# A helical minibinder against the molybdopterin synthase sulfur carrier subunit

The binder covered an exposed face of the target's β-sheet, the loops beside it and the C-terminal tail, a surface that mixes hydrophobic side chains with accessible backbone. The target was the molybdopterin synthase sulfur carrier subunit from a Verrucomicrobiota bacterium, and the binder was an 83-residue helical protein. All structures and binding effects described here, however plausible, were computed and not measured.

Target sequence: MTVRAEFYSRLKEIVGASTLEIALPDKATVSDLIQQLLSEYPKLRDFQNSMLFGIGVEFVEKKHTLRDGNVIAIMPPVQGG

Starting binder sequence: SLNEIFARLPEDIQREFRELLEPFIIFMSKGIAEYEENNGGPVSERTIRKQMRKFHRFFITQLASELRKRGLPDLAAEALRLL

Folding the sequences together gives this model.
């Protein structure tokens, strides 16, 4: 399946784009998406435990199962330096 | 109070917290508009309040983390009681 990640704030600079389309196995979770992004963008590791995720009008947890065509907003924490 | 706790952080960190609001507002505004278009009616007030509580938790958790980093664990605990 394919989902679209939308990156906010400083995450856009780390990834080099405001959005990416990501291919995932069927029934993949937000956690699986993050692990795939970490493999390509290691600098995201500093944020991995403290980002906020949104789909539609709701914030979702890392265990949330993704569906084909989902658009996932990814928001960074405060990093303080 | 939250304002007093927040004021203990350096100004550049306070700015980072204010900047968390922009992504939240953009995400919620877009999501609400898309929901209303696709469903022919508004997002329920209960759903909105649930998302505001999730963002509040995210904000307070970040604040407590920054206070702990700066050697203020009692103040971090005070912030967490606002959840």
């Amino acid at each position: 399946m394919t989902v679209r990640a939308e990156f906010y704030s400083r995450l856009k600079e780390i990834v080099g784009a405001s959005t990416l389309e990501i291919a995932l196995p069927d029934k993949a979770t937000v956690s699986d998406l993050i692990q795939q992004l970490l493999s390509e963008y290691p600098k995201l590791r500093d944020f991995q435990n403290s980002m906020l995720f949104g789909i539609g009008v709701e914030f979702v947890e890392k265990k949330h199962t993704l569906r084909d065509g989902n658009v996932i907003a990814i928001m960074p924490p405060v990093q303080g330096g | 109070s939250l304002n007093e706790i927040f004021a203990r952080l350096p100004e550049d960190i306070q700015r980072e917290f204010r900047e968390l609001l922009e992504p939240f507002i953009i995400f919620m505004s877009k999501g609400i508009a898309e929901y209303e278009e696709n469903n022919g009616g508004p997002v329920s007030e209960r759903t909105i309040r649930k998302q505001m509580r999730k963002f509040h938790r995210f904000f307070i958790t970040q604040l407590a983390s920054e206070l702990r980093k700066r050697g203020l664990p009692d103040l971090a605990a005070e912030a967490l009681r606002l959840l």

The binder's helix 2 ran from the target's tail, around Val78, across the sheet to the loop spanning Ile55 to Phe59. Helix 3 lay against the target's Leu52, Phe59 and Pro77. Each mutant was made from and compared with the running best, initially the starting design.

## The sheet face and the binder's periphery

I26L + F27G was predicted to diminish binding sharply. In helix 2, Ile26 had rested on the target's Tyr8, while Phe27 had covered Gly54 through Phe59, Ala73 and Met75. The mutant could not be placed reliably on the target. Removal of the broadly engaged ring was the likelier cause, although the edits were not separated.

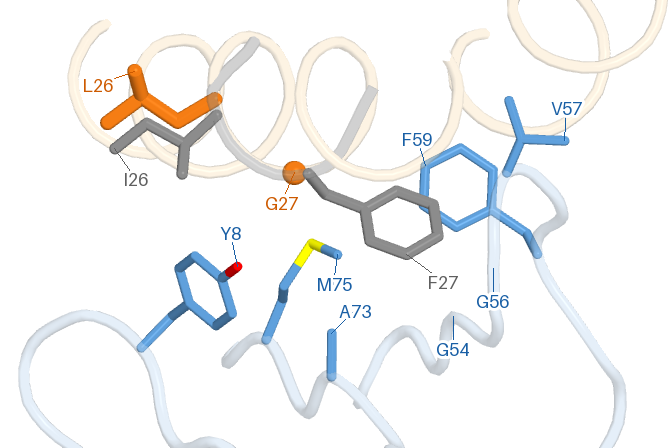
I26L + F27G laid onto the earlier pose near target Tyr8, Gly54, Phe59 and Met75, with old side chains gray, new ones orange and target residues blue. Only one of the repeated predictions is pictured each time, with dashes for its possible hydrogen bonds; only those that persist from model to model count as bonds in the text.

With P73H, in helix 4, predicted affinity decreased. Neither proline nor histidine contacted the target steadily, yet the binder's Ile13, Glu16 and Glu66 each lost a contact with the tail. Any effect was presumably indirect, perhaps through the binder's fold.

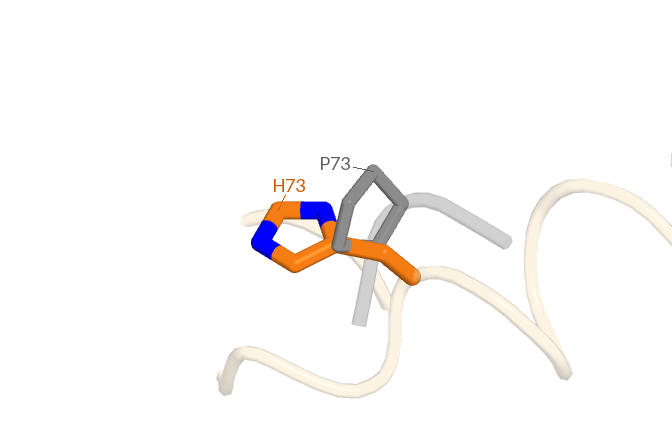
P73H, with no target residue close enough to be drawn.

F55Y, in helix 3, was predicted to be damaging. Phe55 had lain against the target's Leu52, and tyrosine kept that contact while also reaching Phe59. The contacts did not explain the decline, though a hydroxyl may be unwelcome between hydrophobic side chains.

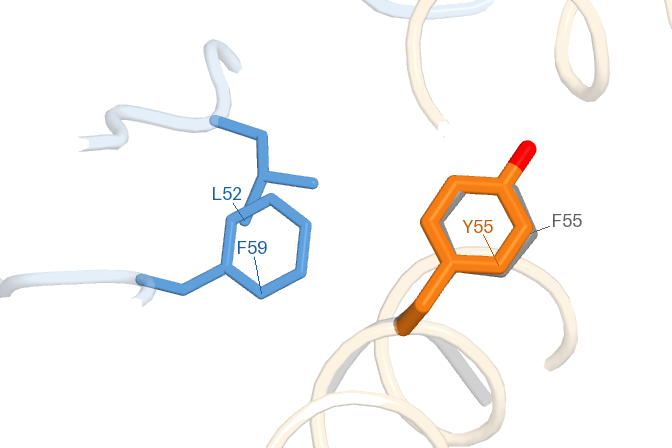
F55Y beside target Leu52 and Phe59.

For F27Y, predicted binding was much weaker. Tyrosine retained much of the phenylalanine's footprint and formed hydrogen bonds to the backbone of the target's Ile55, Gly56 and Glu58, but both it and the binder's Met28 lost nonpolar contact with Val57. The new bonds apparently did not repay the cost of burying a hydroxyl and shifting the fit.

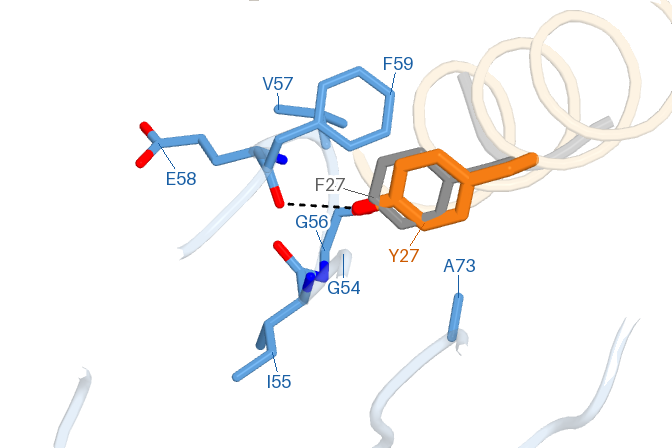
F27Y among target Gly54 through Phe59 and Ala73.

## The C-terminal tail

Q62R was expected to reduce affinity greatly. Gln62, in helix 3, had leaned on the target's Pro77 and hydrogen-bonded to the backbone of Val78. With arginine, no dependable binding mode emerged, suggesting that a longer, charged side chain could not replace the neutral amide.

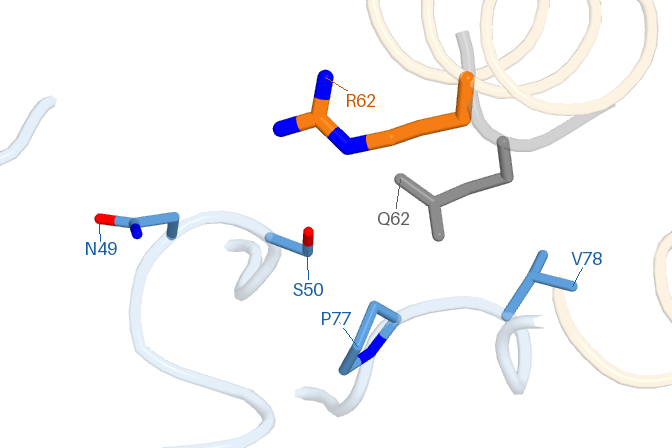
Q62R near target Asn49, Ser50, Pro77 and Val78.

I13P was predicted to be severely damaging. Ile13 had touched the target's Gly80, whereas proline made no lasting contact. Proline lacks a backbone NH and may also have distorted helix 2.

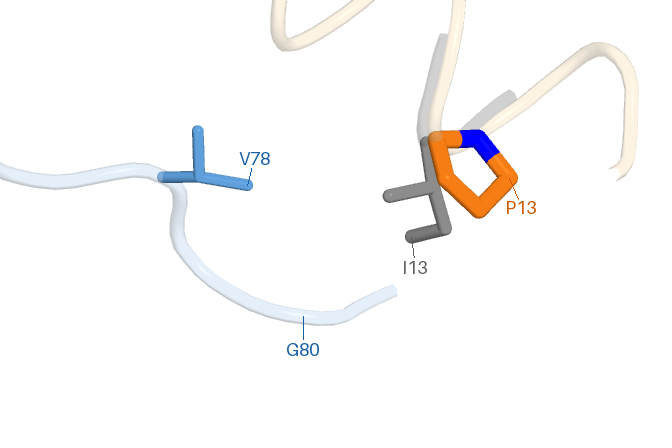
I13P near target Val78 and Gly80.

## The sheet face and its flanking loops

Predicted affinity decreased steeply with F27L. Leucine reached the target's Tyr8, Ala73 and Met75 but none of the Gly54 to Phe59 stretch that phenylalanine had covered. The binder's Ile26 and Met28 also lost their contacts with Tyr8 and Val57, respectively. Hydrophobicity alone seemed insufficient without the ring's reach.

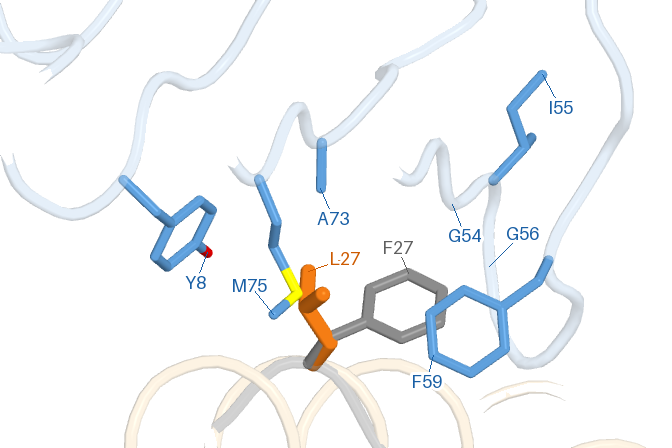
F27L near target Tyr8, Gly54, Phe59, Ala73 and Met75.

F58Y, in helix 3, was predicted to diminish binding. Phe58 had bridged the target's Leu52 and Pro77. Tyrosine kept Leu52 and met Ser50, hydrogen-bonding to its backbone, but gave up Pro77. Elsewhere, the binder's Phe55 gained contact with Phe59 and Glu66 lost Val78. In this background, the new bond may not have offset the looser hold on the tail.

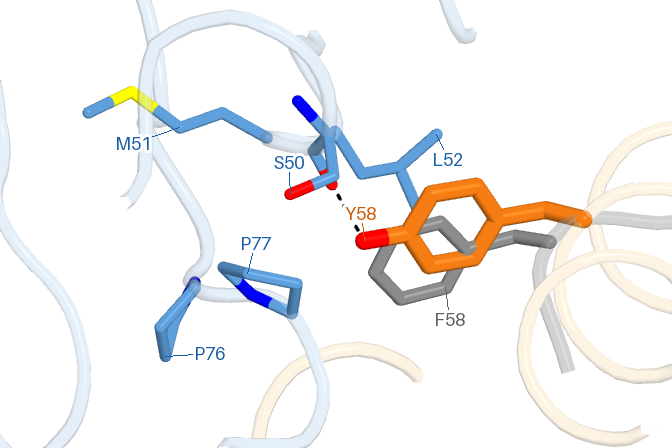
F58Y beside target Ser50, Leu52 and Pro77.

P23D was predicted to boost binding, and this mutant became the running best. Aspartate preserved the proline's contacts with the target's Tyr8 and Met75 and added a hydrogen bond to Ser9. The binder's Phe27, Phe55 and Phe58 gained contacts with Tyr8, Phe59 and Ser50, respectively, while Leu20 left Val78. Both the polar bond and the removal of a proline from within helix 2 could have helped.

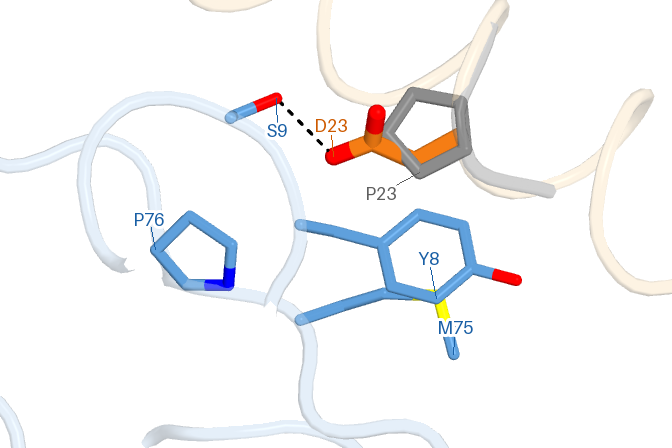
P23D beside target Tyr8, Ser9, Met75 and Pro76.

## Contacts along the tail

F17M, in helix 2, was predicted to be tolerated, with essentially no change, and was not carried forward. Methionine met the target's Val78 as phenylalanine had, suggesting that an aromatic ring was unnecessary there. The binder's Ile13 moved from Gly80 to Val78, Asp12 bonded to the backbone of Gly81, and Phe58 lost Met51.

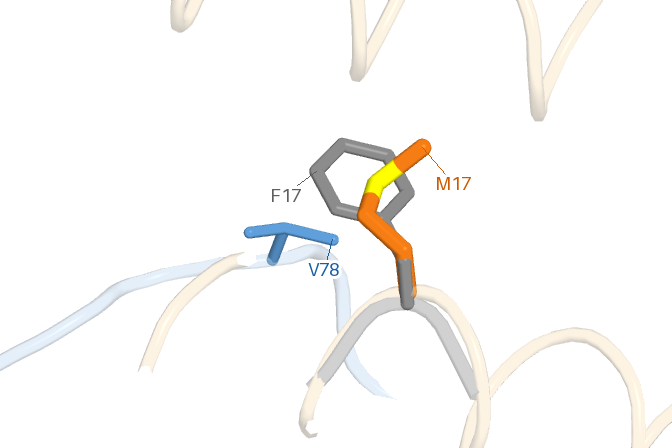
F17M against target Val78.

E19L + Q62K was expected to reduce affinity markedly. Position 19, in helix 2, only grazed the target's Ser9 with either side chain. Lys62 kept Pro77 and hydrogen-bonded to Ser50 but lost the glutamine's hold on Val78, and the binder's Glu16 lost its bond to the Gln79 backbone. Together with the arginine result, this pointed to position 62, though E19L could have contributed.

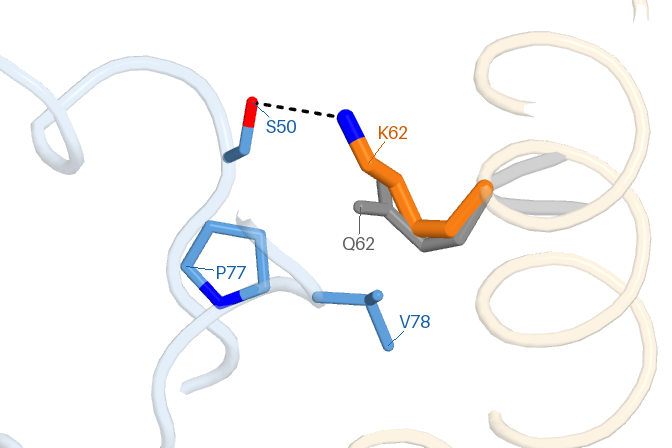
Q62K near target Ser50, Pro77 and Val78.

## Around the target's Phe59

When F27Y was revisited with Asp23 in place, predicted binding was weaker than for the running best. Tyrosine again bonded to the backbone of the target's Ile55, Gly56 and Glu58, this time keeping Val57. The binder's Gln51 gained contact with Val57, while Met28 again lost it. The site still appeared to prefer a wholly nonpolar ring.

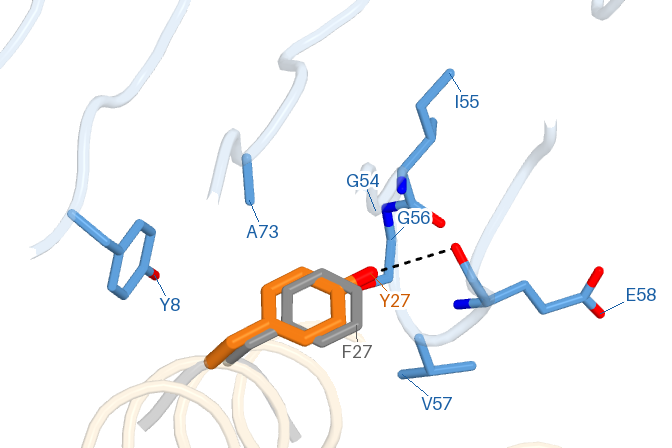
F27Y among target Tyr8, Gly54 through Glu58 and Ala73.

Q51K, in helix 3, was predicted to diminish binding greatly. Gln51 had lain along the target's Glu58 and Phe59, hydrogen-bonding to the latter's backbone. Lysine touched both and Val57 but lost that bond and formed no salt bridge with Glu58. The binder's Phe27 also lost Tyr8 and Glu58, and Met28 lost Val57, so the amide probably helped to seat this loop.

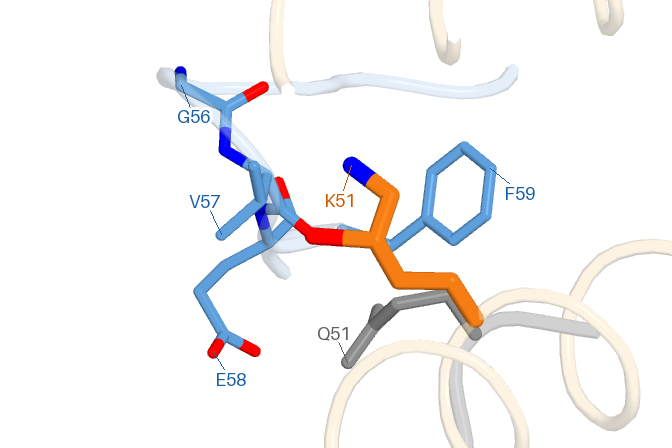
Q51K beside target Gly56, Val57, Glu58 and Phe59.

With F24G + F58Y, predicted affinity increased, and both edits passed into the running best. Phe24, in helix 2, had pressed against the target's Phe59. Glycine only brushed Phe59 and Met75, and the binder's Met28 switched from Val57 to Phe59. Tyr58 bonded to the Ser50 backbone and kept Met51 and Leu52, again giving up Pro77. Removing one ring may have let the helices settle differently, but neither edit could be credited alone: F24G was never tested singly, and the earlier F58Y mutant lacked Asp23.

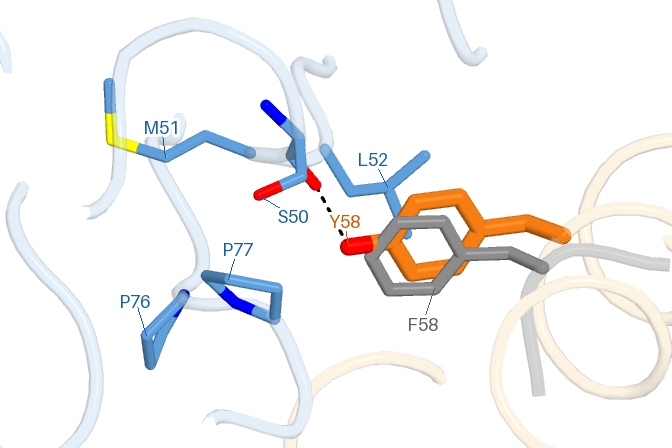
F58Y beside target Ser50, Met51, Leu52 and Pro77.

## The face of helix 2

F17G + G24P was predicted to be highly damaging, and the complex could not be modelled with confidence. Phe17 had covered the target's Val78, and Gly24 had sat lightly against Phe59 and Met75. Lost hydrophobic contact, a helix disrupted by glycine and proline, or both could have been responsible.

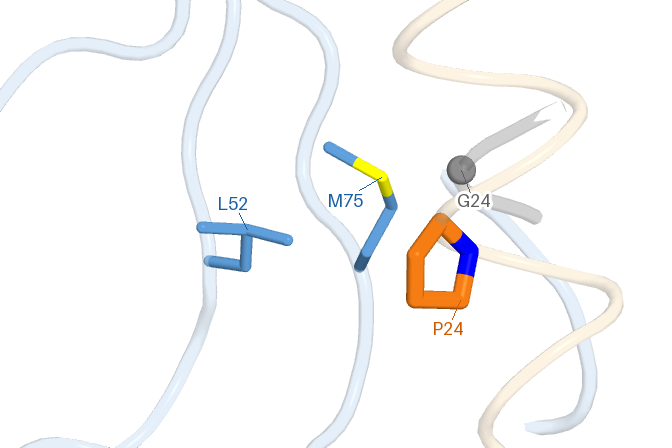
G24P laid onto the earlier pose near target Leu52 and Met75.

M28L left predicted affinity about level and was not retained. Leucine lay against the target's Phe59 just as methionine had, so either hydrophobic side chain seemed adequate.

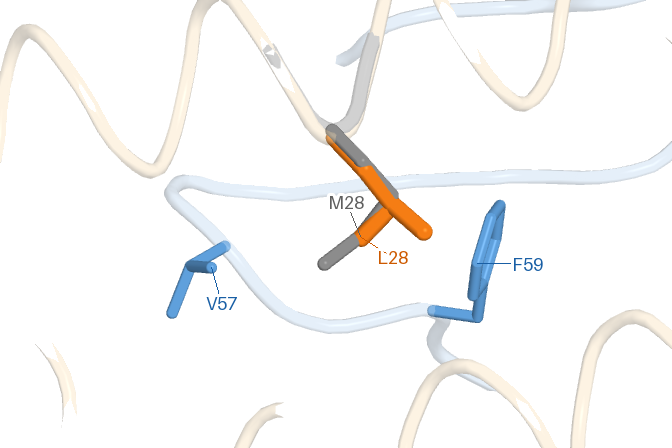
M28L near target Val57 and Phe59.

For I26E, predicted binding was practically unchanged, and the running best stood. Glutamate maintained the isoleucine's contact with the target's Tyr8, plausibly through its methylene groups, with its charge left toward solvent.

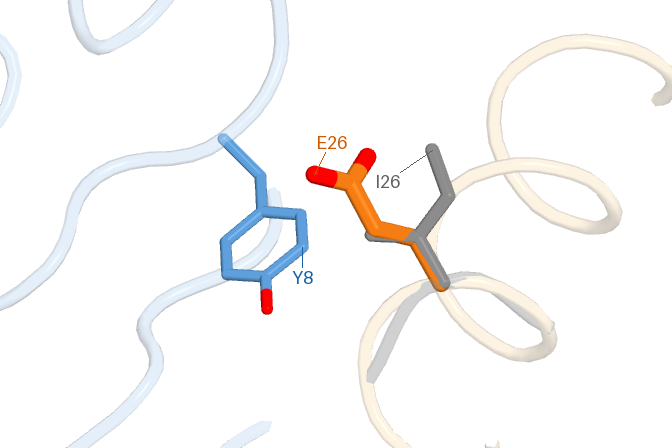
I26E against target Tyr8.

## The interface as a whole

The best design overall carried P23D + F24G + F58Y. Its interface was modelled with confidence, and its predicted binding was stronger than that of the starting design.

Final binder sequence: SLNEIFARLPEDIQREFRELLEDGIIFMSKGIAEYEENNGGPVSERTIRKQMRKFHRYFITQLASELRKRGLPDLAAEALRLL

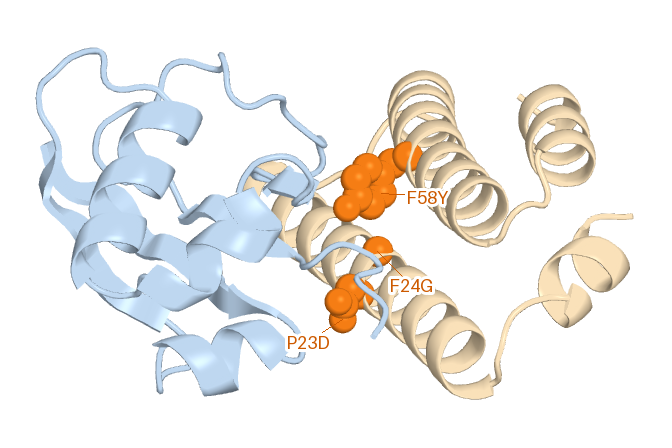
The final complex, with the target pale blue, the binder pale orange and side chains that differ from the start shown as orange spheres.

The predictions favored a phenylalanine at binder position 27, spread over the target's Gly54 to Phe59 stretch, Ala73 and Met75. Around it, they favored glutamines at 51 and 62 to bond with the backbone of the target's Phe59 and Val78, aspartate at 23 to reach Ser9, phenylalanine at 55 against Leu52, and isoleucine over proline at 13. Tyrosine at 58 was favored only in the company of Asp23 and Gly24. Salt bridges from the binder's Glu16 and Lys30 to the target's Arg10 and Glu6 were present in both the starting and final designs but were not tested directly.

There was more latitude at binder positions 17 and 28, which accepted another hydrophobic side chain, and at 26, which accepted glutamate. The predictions argued against shrinking Phe27, adding a hydroxyl at 27 or 55, replacing either glutamine with a long basic residue, introducing proline into helix 2, and exchanging the distant Pro73 for histidine.